The target was a phasin domain-containing protein from Microvirga aerophila, and the binder was an 84-residue minibinder.

Target sequence: MSPITKAREAVRQAGEQYGRRAAEIGSSLSEATVPQDTNHAHIRVVLQHIDKQAEKLIGKGMAAELVQLWTAAATQAATERMHELFPLIKASKRSVN

Starting binder: NIFVLSKEALRAIIDYIIKHSPPKEAIKMMKRLNNFLLELLEFIAKEAEEEGSEELDDAYDEVWDQLEELRERFQKYLKKIKKQ

Predicted complex (target, then binder):
């Protein structure tokens, strides 16, 4: 595996870890006894935080291609984590009627 | 002009809740505090989009750190009460 390919994979993994952690911090507290405290405003908070961190990475001189890779990985991981933490968000939205 | 709790004030509030509330009430109060911080963070982020200032960025970072601390304290608290 080339050094460039290793660096890109490290950036993707860093983004995934960051996004997962951001979802845990920026979402409603969860535990087995109170799972229904979630709301959709929290995903906006989490995604805004990821974007803010991406701007900091740009300001530190990280290449735009790598920041894009990091951001995509973080966004996907955060979304996946939030669905794991708050499955009732989906149930809420299905009751459109 | 946005007021953000100091780190010391946040810790004192969490300590008070844990010390003086039965577990069910302490959990409820910490979740209410969490919702307040999330709403405050969203408000600061919206203001920062309209006016990018160092003060708003610092306030945002502080509230984010408070959310992280509250989450960590909450998880520690849950582990503690499960042992009892």
């Amino acid at each position: 595996m080339s050094p460039i390919t290793k660096a890109r994979e490290a950036v993707r993994q860093a983004g995934e870890q960051y996004g997962r952690r951001a979802a845990e911090i920026g979402s409603s507290l969860s535990e087995a006894t109170v799972p229904q405290d979630t709301n959709h405003a929290h995903i906006r908070v989490v995604l805004q935080h990821i974007d803010k961190q991406a701007e900091k990475l740009i300001g530190k001189g990280m290449a735009a291609e790598l920041v894009q890779l990091w951001t995509a990985a973080a966004t996907q991981a955060a979304t996946e984590r939030m669905h794991e933490l708050f499955p009732l968000i989906k149930a809420s939205k299905r009751s459109v009627n | 002009n946005i007021f953000v709790l100091s780190k010391e004030a946040l810790r004192a509030i969490i300590d008070y809740i844990i010390k003086h509330s039965p577990p069910k009430e302490a959990i409820k109060m910490m979740k209410r505090l969490n919702n307040f911080l999330l709403e405050l963070l969203e408000f600061i982020a919206k203001e920062a989009e309209e006016e990018g200032s160092e003060e708003l960025d610092d306030a945002y970072d502080e509230v984010w750190d408070q959310l992280e601390e509250l989450r960590e304290r909450f998880q520690k608290y849950l582990k503690k009460i499960k042992k009892q």

The target site comprised helical stretches at Arg21–Gly26 and Ala41–Lys56, plus a loop at Ser28–Glu31. The binder faced it with its second and third helices, and every mutation below was in the binder. All structures and binding changes were computed, not measured. Each variant was compared with the current lead, initially the starting design.

## Variant 1: positions 68, 71 and 74

Following Glu68 to Arg, Arg71 to Tyr and Phe74 to Leu, the complex showed impaired predicted binding. Glu68 had formed a salt bridge with target Arg21, Arg71 had hydrogen-bonded to the target's Glu24 backbone, and Phe74 had rested on target Leu29. The variant could not be placed reliably, so repulsion between Arg68 and target Arg21 was only one possible cause.

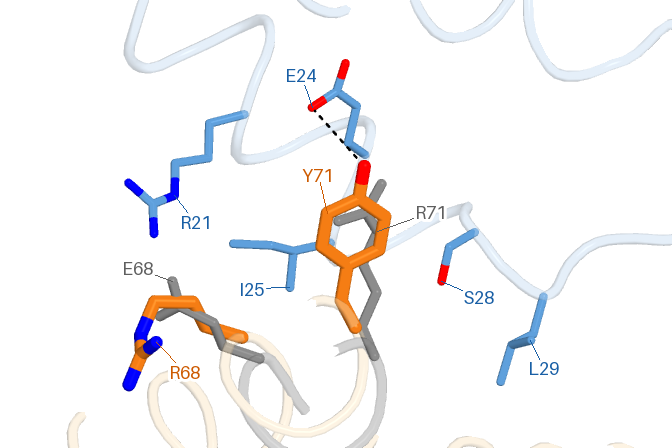
Arg71 to Tyr and Glu68 to Arg (old side chains gray, new orange), with target Arg21, Glu24 and Leu29 in blue. Here and below, any dashes link polar atoms that lie close in one sampled model; a bond that most other predictions lack is treated as absent in the text.

## Variant 2: position 34

The Asn34 to His variant was predicted to bind about equally well. Histidine kept asparagine's contact with target Leu29 but not its hydrogen bond to that residue's backbone, suggesting that this bond was dispensable.

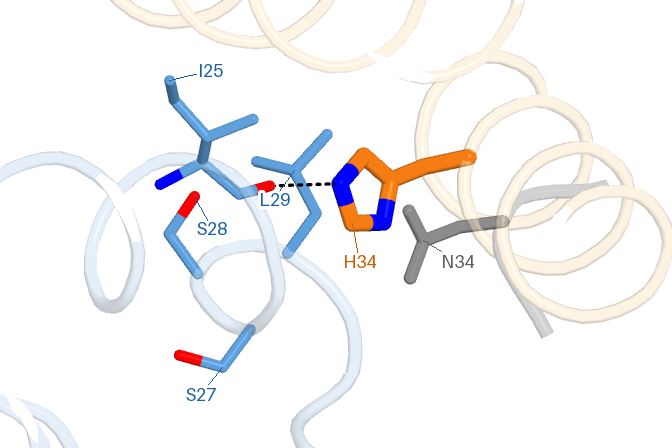
Asn34 to His near target Ser28 and Leu29.

## Variant 3: position 38

The Leu38 to Ile variant showed essentially unchanged predicted binding. Leucine had lain against target Gly26 and His42, whereas isoleucine met Ala41, His42 and Val45. A similarly sized hydrophobic residue apparently served as well.

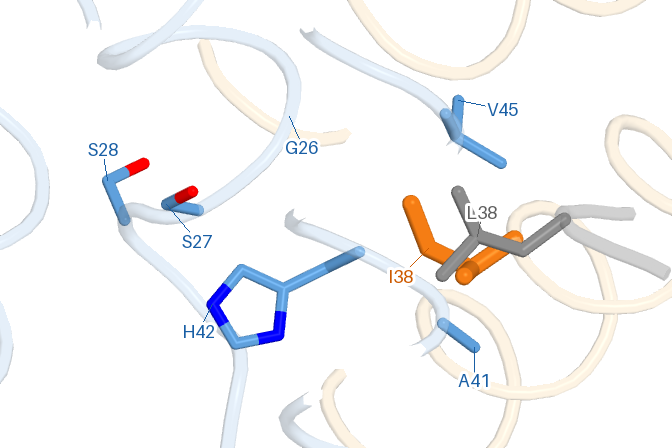
Leu38 to Ile near target Gly26, Ala41, His42 and Val45.

## Variant 4: position 34

Asn34 to Phe was expected to weaken the complex. The ring touched target Gly26 and Leu29, but the backbone hydrogen bond disappeared. Histidine had lost that bond harmlessly, so phenylalanine's bulk or lack of polarity was the likelier problem.

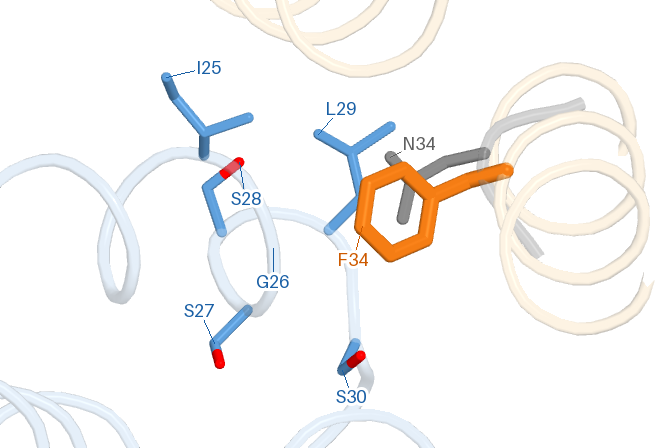
Asn34 to Phe near target Gly26 and Leu29.

## Variant 5: position 80

Following Lys80 to Arg, the complex showed improved predicted binding. Neither side chain, in the third helix, made lasting contact with the target, and binder Asp61 lost its salt bridge to target Lys56. The contacts did not explain the gain. This variant became the current lead.

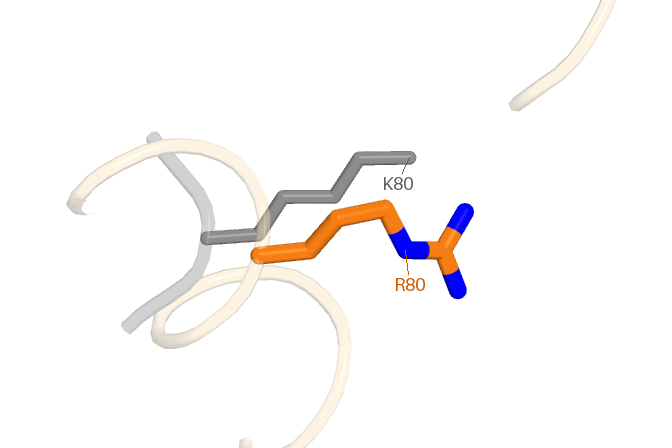
Lys80 to Arg, with no target residue close enough to draw.

## Variant 6: positions 28, 36 and 71

The variant combining Lys28 to Arg, Phe36 to Tyr and Arg71 to His was predicted to bind far worse. Binder positions 28 and 36 stayed off the interface. His71 touched target Glu24 and Ile25 but lacked arginine's backbone hydrogen bond and Leu29 contact. No single mutation could be blamed.

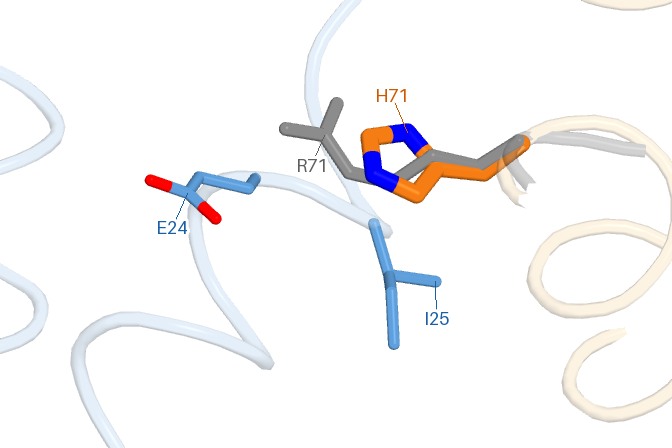
Arg71 to His near target Glu24 and Ile25, with the old binder laid onto the new pose.

## Variant 7: positions 34, 71 and 75

The variant with Asn34 to His, Arg71 to His and Gln75 to Met showed better predicted binding. His34 hydrogen-bonded to the target backbone at Gly26 instead of Leu29. His71 kept the bond to target Glu24's backbone, added one to Ser28 and packed against Ile25. It also removed a positive charge near target Arg21. Met75 only grazed target Ser28. Credit could not be divided among the mutations, and all three joined Arg80 in the current lead.

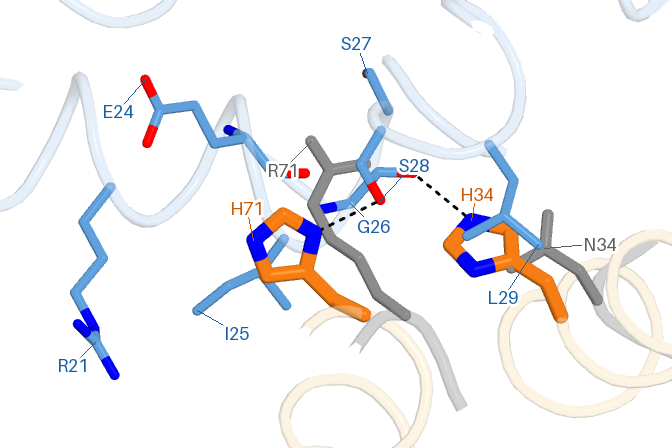
Arg71 to His and Asn34 to His near target Glu24, Gly26, Ser28 and Leu29.

## Variant 8: position 34

His34 to Asp was expected to weaken the complex greatly. Histidine had hydrogen-bonded to target Gly26's backbone and touched Leu29, while aspartate gave no dependable binding geometry. A carboxylate cannot normally donate a hydrogen bond and is costly to bury, which may have mattered here.

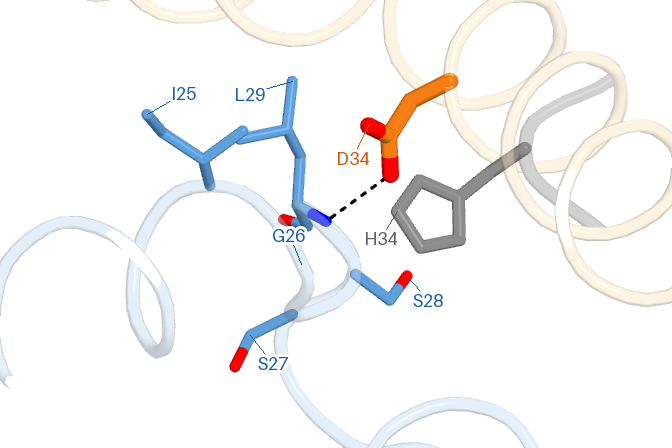
His34 to Asp near target Gly26 and Leu29.

## Variant 9: position 74

Following Phe74 to Ile, the complex showed severely impaired predicted binding. Isoleucine still touched target Leu29, but binder His34 lost its hydrogen bond and binder Leu67 left target Ile25. The broad aromatic ring may have held the surrounding interface in register.

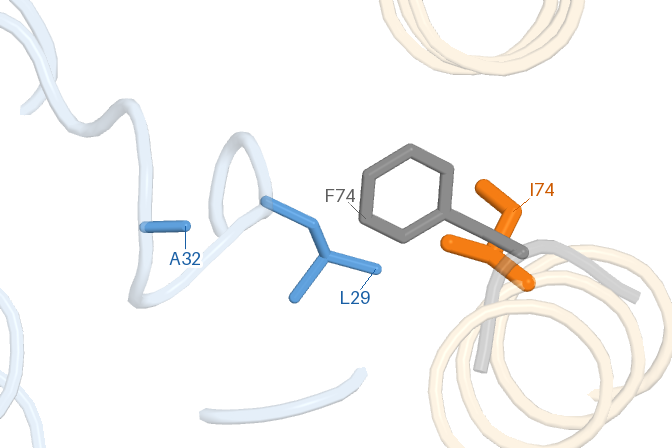
Phe74 to Ile near target Leu29 and Ala32.

## Variant 10: positions 42, 61 and 71

The variant carrying Glu42 to Lys, Asp61 to Val and His71 to Tyr was predicted to bind far worse. Glu42's salt bridge to target Arg44 and Asp61's to target Lys56 vanished. Tyr71 touched target Glu24 and Ile25 without histidine's hydrogen bonds. Any of these losses could have contributed.

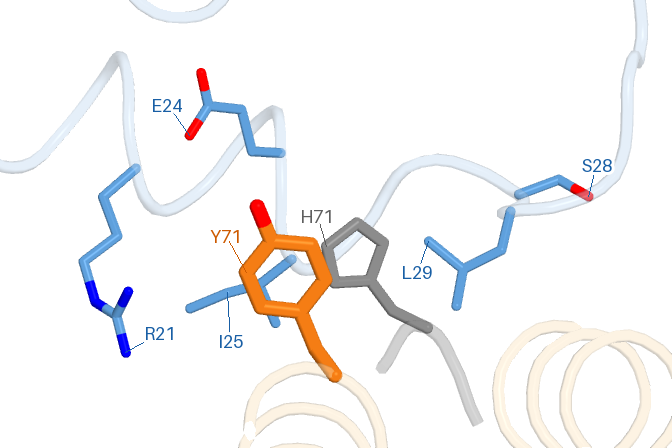
His71 to Tyr near target Glu24, Ile25 and Ser28.

## Variant 11: position 72

The Glu72 to Asp variant showed better predicted binding. In the current lead, Glu72 had only brushed target Arg21. Aspartate formed a salt bridge with it, and binder Glu68 also packed against that arginine. The shorter side chain probably positioned its charge better. Asp72 was carried into the current lead.

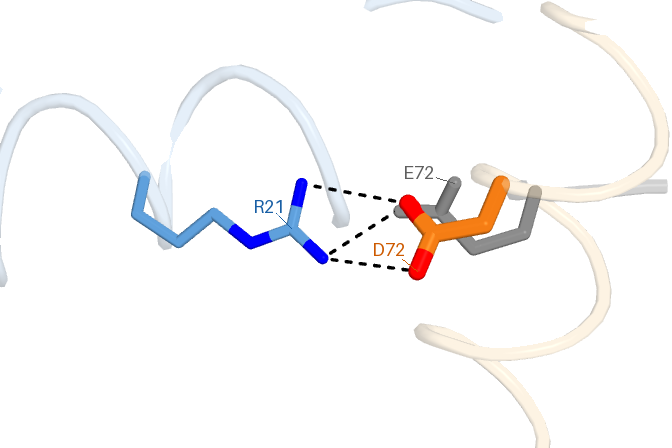
Glu72 to Asp beside target Arg21.

## Variant 12: position 38

Leu38 to Trp was expected to weaken the complex greatly. Tryptophan kept leucine's contacts with target His42 and Val45, reached Gly26 and Val46, and hydrogen-bonded to His42. However, binder Lys31 lost its salt bridge to target Glu31, and binder His71 its backbone hydrogen bond. The large ring may have pushed the partners out of alignment.

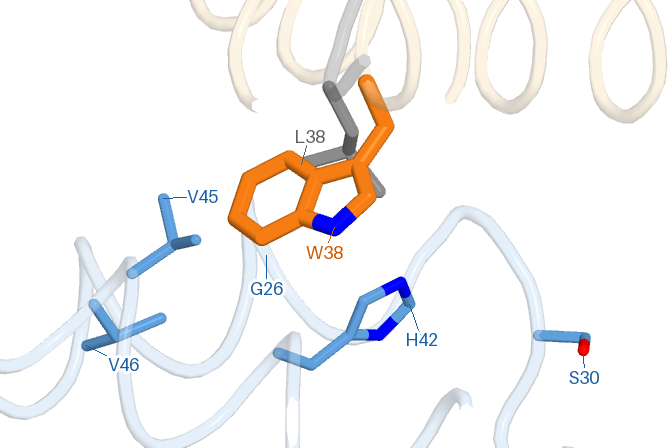
Leu38 to Trp near target Gly26, His42, Val45 and Val46.

## Variant 13: position 67

Following Leu67 to Tyr, the complex showed severely impaired predicted binding. Tyrosine retained the contact with target Ile25 and hydrogen-bonded to Gly26's backbone. Meanwhile, binder His34 lost its hold on both residues, suggesting that tyrosine crowded it out.

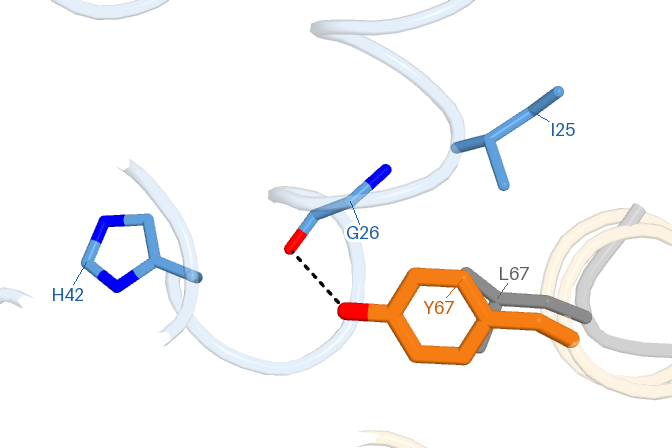
Leu67 to Tyr near target Ile25 and Gly26.

## Variant 14: position 49

The Glu49 to Lys variant was predicted to bind about equally well. Neither residue, in the second helix, engaged the target consistently, which probably made the charge reversal tolerable.

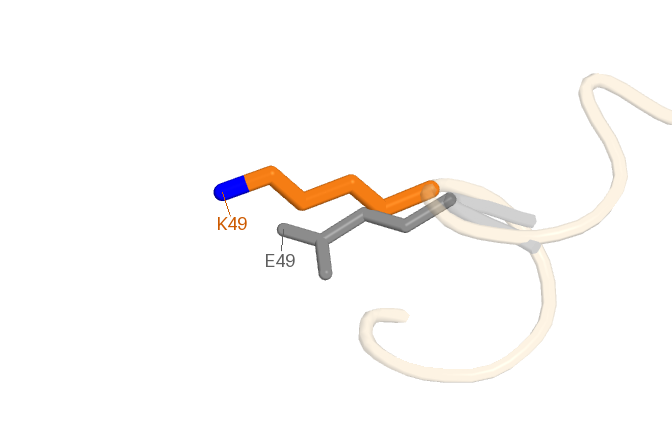
Glu49 to Lys, with no target residue within drawing range.

## Variant 15: position 2

The Ile2 to Val variant showed essentially unchanged predicted binding. This binder loop position had no persistent target contact before or after.

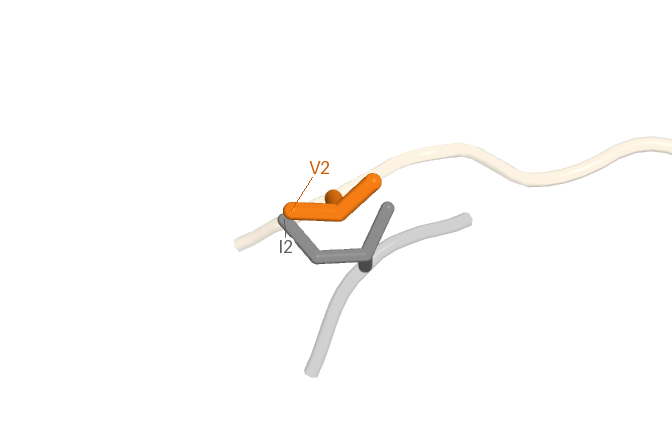
Ile2 to Val, with no target residue near enough to show.

## Variant 16: position 38

Leu38 to Met was expected to weaken the complex. Methionine preserved the contacts with target His42 and Val45 and added Gly26, so contacts alone did not account for the decline. Its longer, more flexible chain may have fitted less well than leucine or isoleucine.

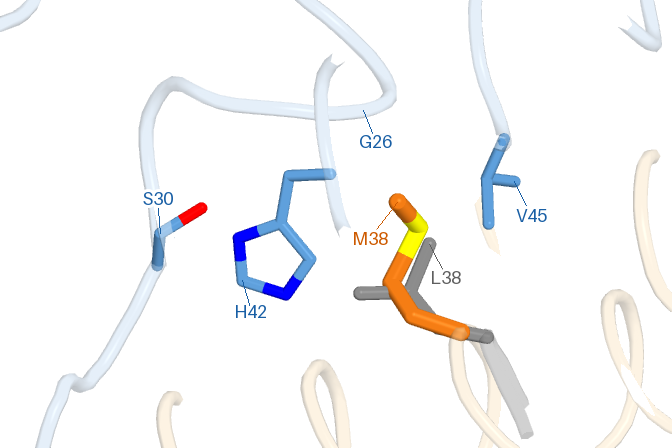
Leu38 to Met near target Gly26, His42 and Val45.

## Variant 17: positions 22, 43 and 49

Following Pro22 to Glu, Phe43 to Glu and Glu49 to Lys, predicted binding was about the same. None of these positions, in a loop and the second helix, held the target before or after.

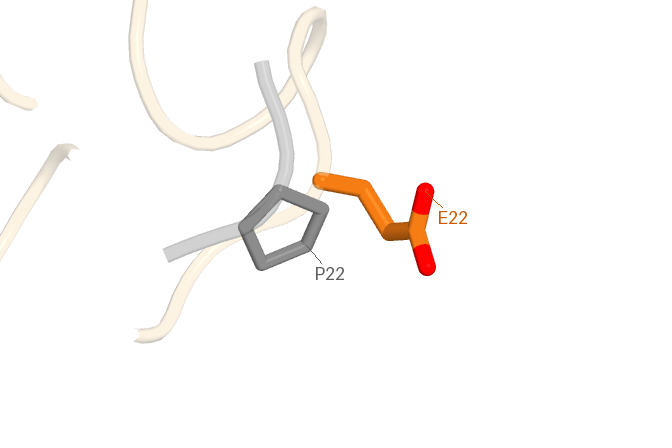
Pro22 to Glu, with no target residue close enough to draw.

## Variant 18: position 71

The His71 to Arg variant was predicted to bind far worse. Arginine kept the hydrogen bond to target Glu24's backbone but lost the Ser28 bond and Ile25 contact. This reversion showed that histidine mattered in the current lead, probably through those interactions, although it had not ensured a gain in variant 6.

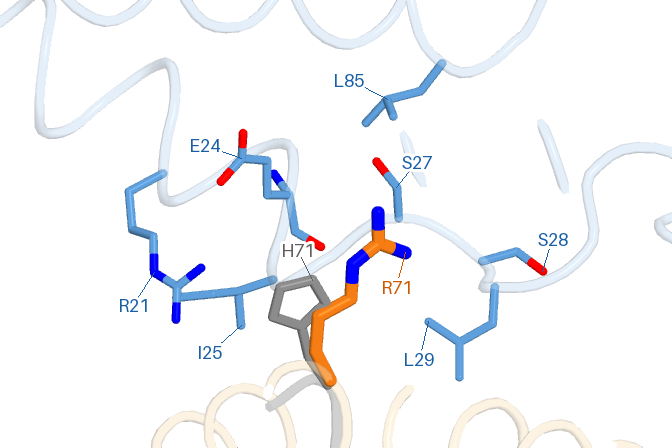
His71 to Arg near target Arg21, Glu24, Ile25 and Ser28.

## Variant 19: positions 67, 68 and 75

The variant with Leu67 to Ala, Glu68 to Lys and Met75 to Lys showed poorer predicted binding. Alanine scarcely reached target Ile25, and Lys68 replaced the salt bridge to target Arg21 with a like-charge encounter. Lys75 gained a hydrogen bond to the target's Ser30 backbone. The mutations' separate effects remained unknown.

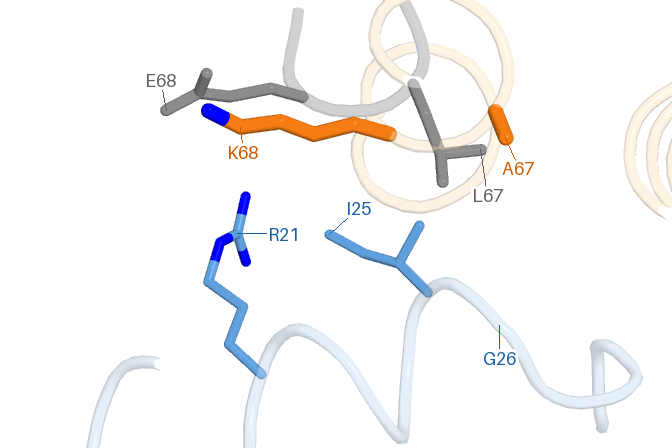
Glu68 to Lys and Leu67 to Ala near target Arg21, Ile25 and Gly26.

## The final design

Variant 11 was the best overall, carrying Asn34 to His, Arg71 to His, Glu72 to Asp, Gln75 to Met and Lys80 to Arg. It was predicted to bind far better than the starting design, with a confidently modelled interface.

Final binder: NIFVLSKEALRAIIDYIIKHSPPKEAIKMMKRLHNFLLELLEFIAKEAEEEGSEELDDAYDEVWDQLEELHDRFMKYLKRIKKQ

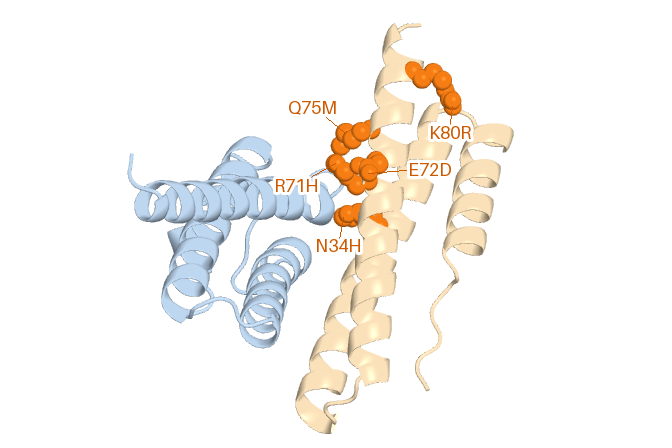
The final complex, with the target pale blue, the binder pale orange and side chains differing from the start as orange spheres.

## What the predictions favored

The predictions favored a hydrophobic center with closely fitted side chains. Binder Leu38 and Leu41 covered target Val45, binder Trp64 and Leu67 covered target Ile25, and the aromatic Phe74 met target Leu29. Histidine suited binder position 71, bonding to target Glu24 and Ser28. Position 34 accepted histidine or asparagine, both able to donate hydrogen bonds to the target backbone.

Around this center, binder Glu68 and Asp72 paired with target Arg21. Binder Glu42, Asp57 and Asp61 met target Arg44, Lys52 and Lys56, respectively, and binder Lys31 met target Glu31. Only position 72 among these was varied alone, and binder Leu41, Tyr60 and Trp64 were interface residues that went untested.

The predictions disfavored Phe or Asp at binder position 34, Trp or Met at 38, Tyr at 67, Ile at 74 and a return to Arg at 71. Positive charges at 42 or 68 were also suspect, though tested only in combination. Larger side chains that added contacts while displacing their neighbors' were predicted to bind worse.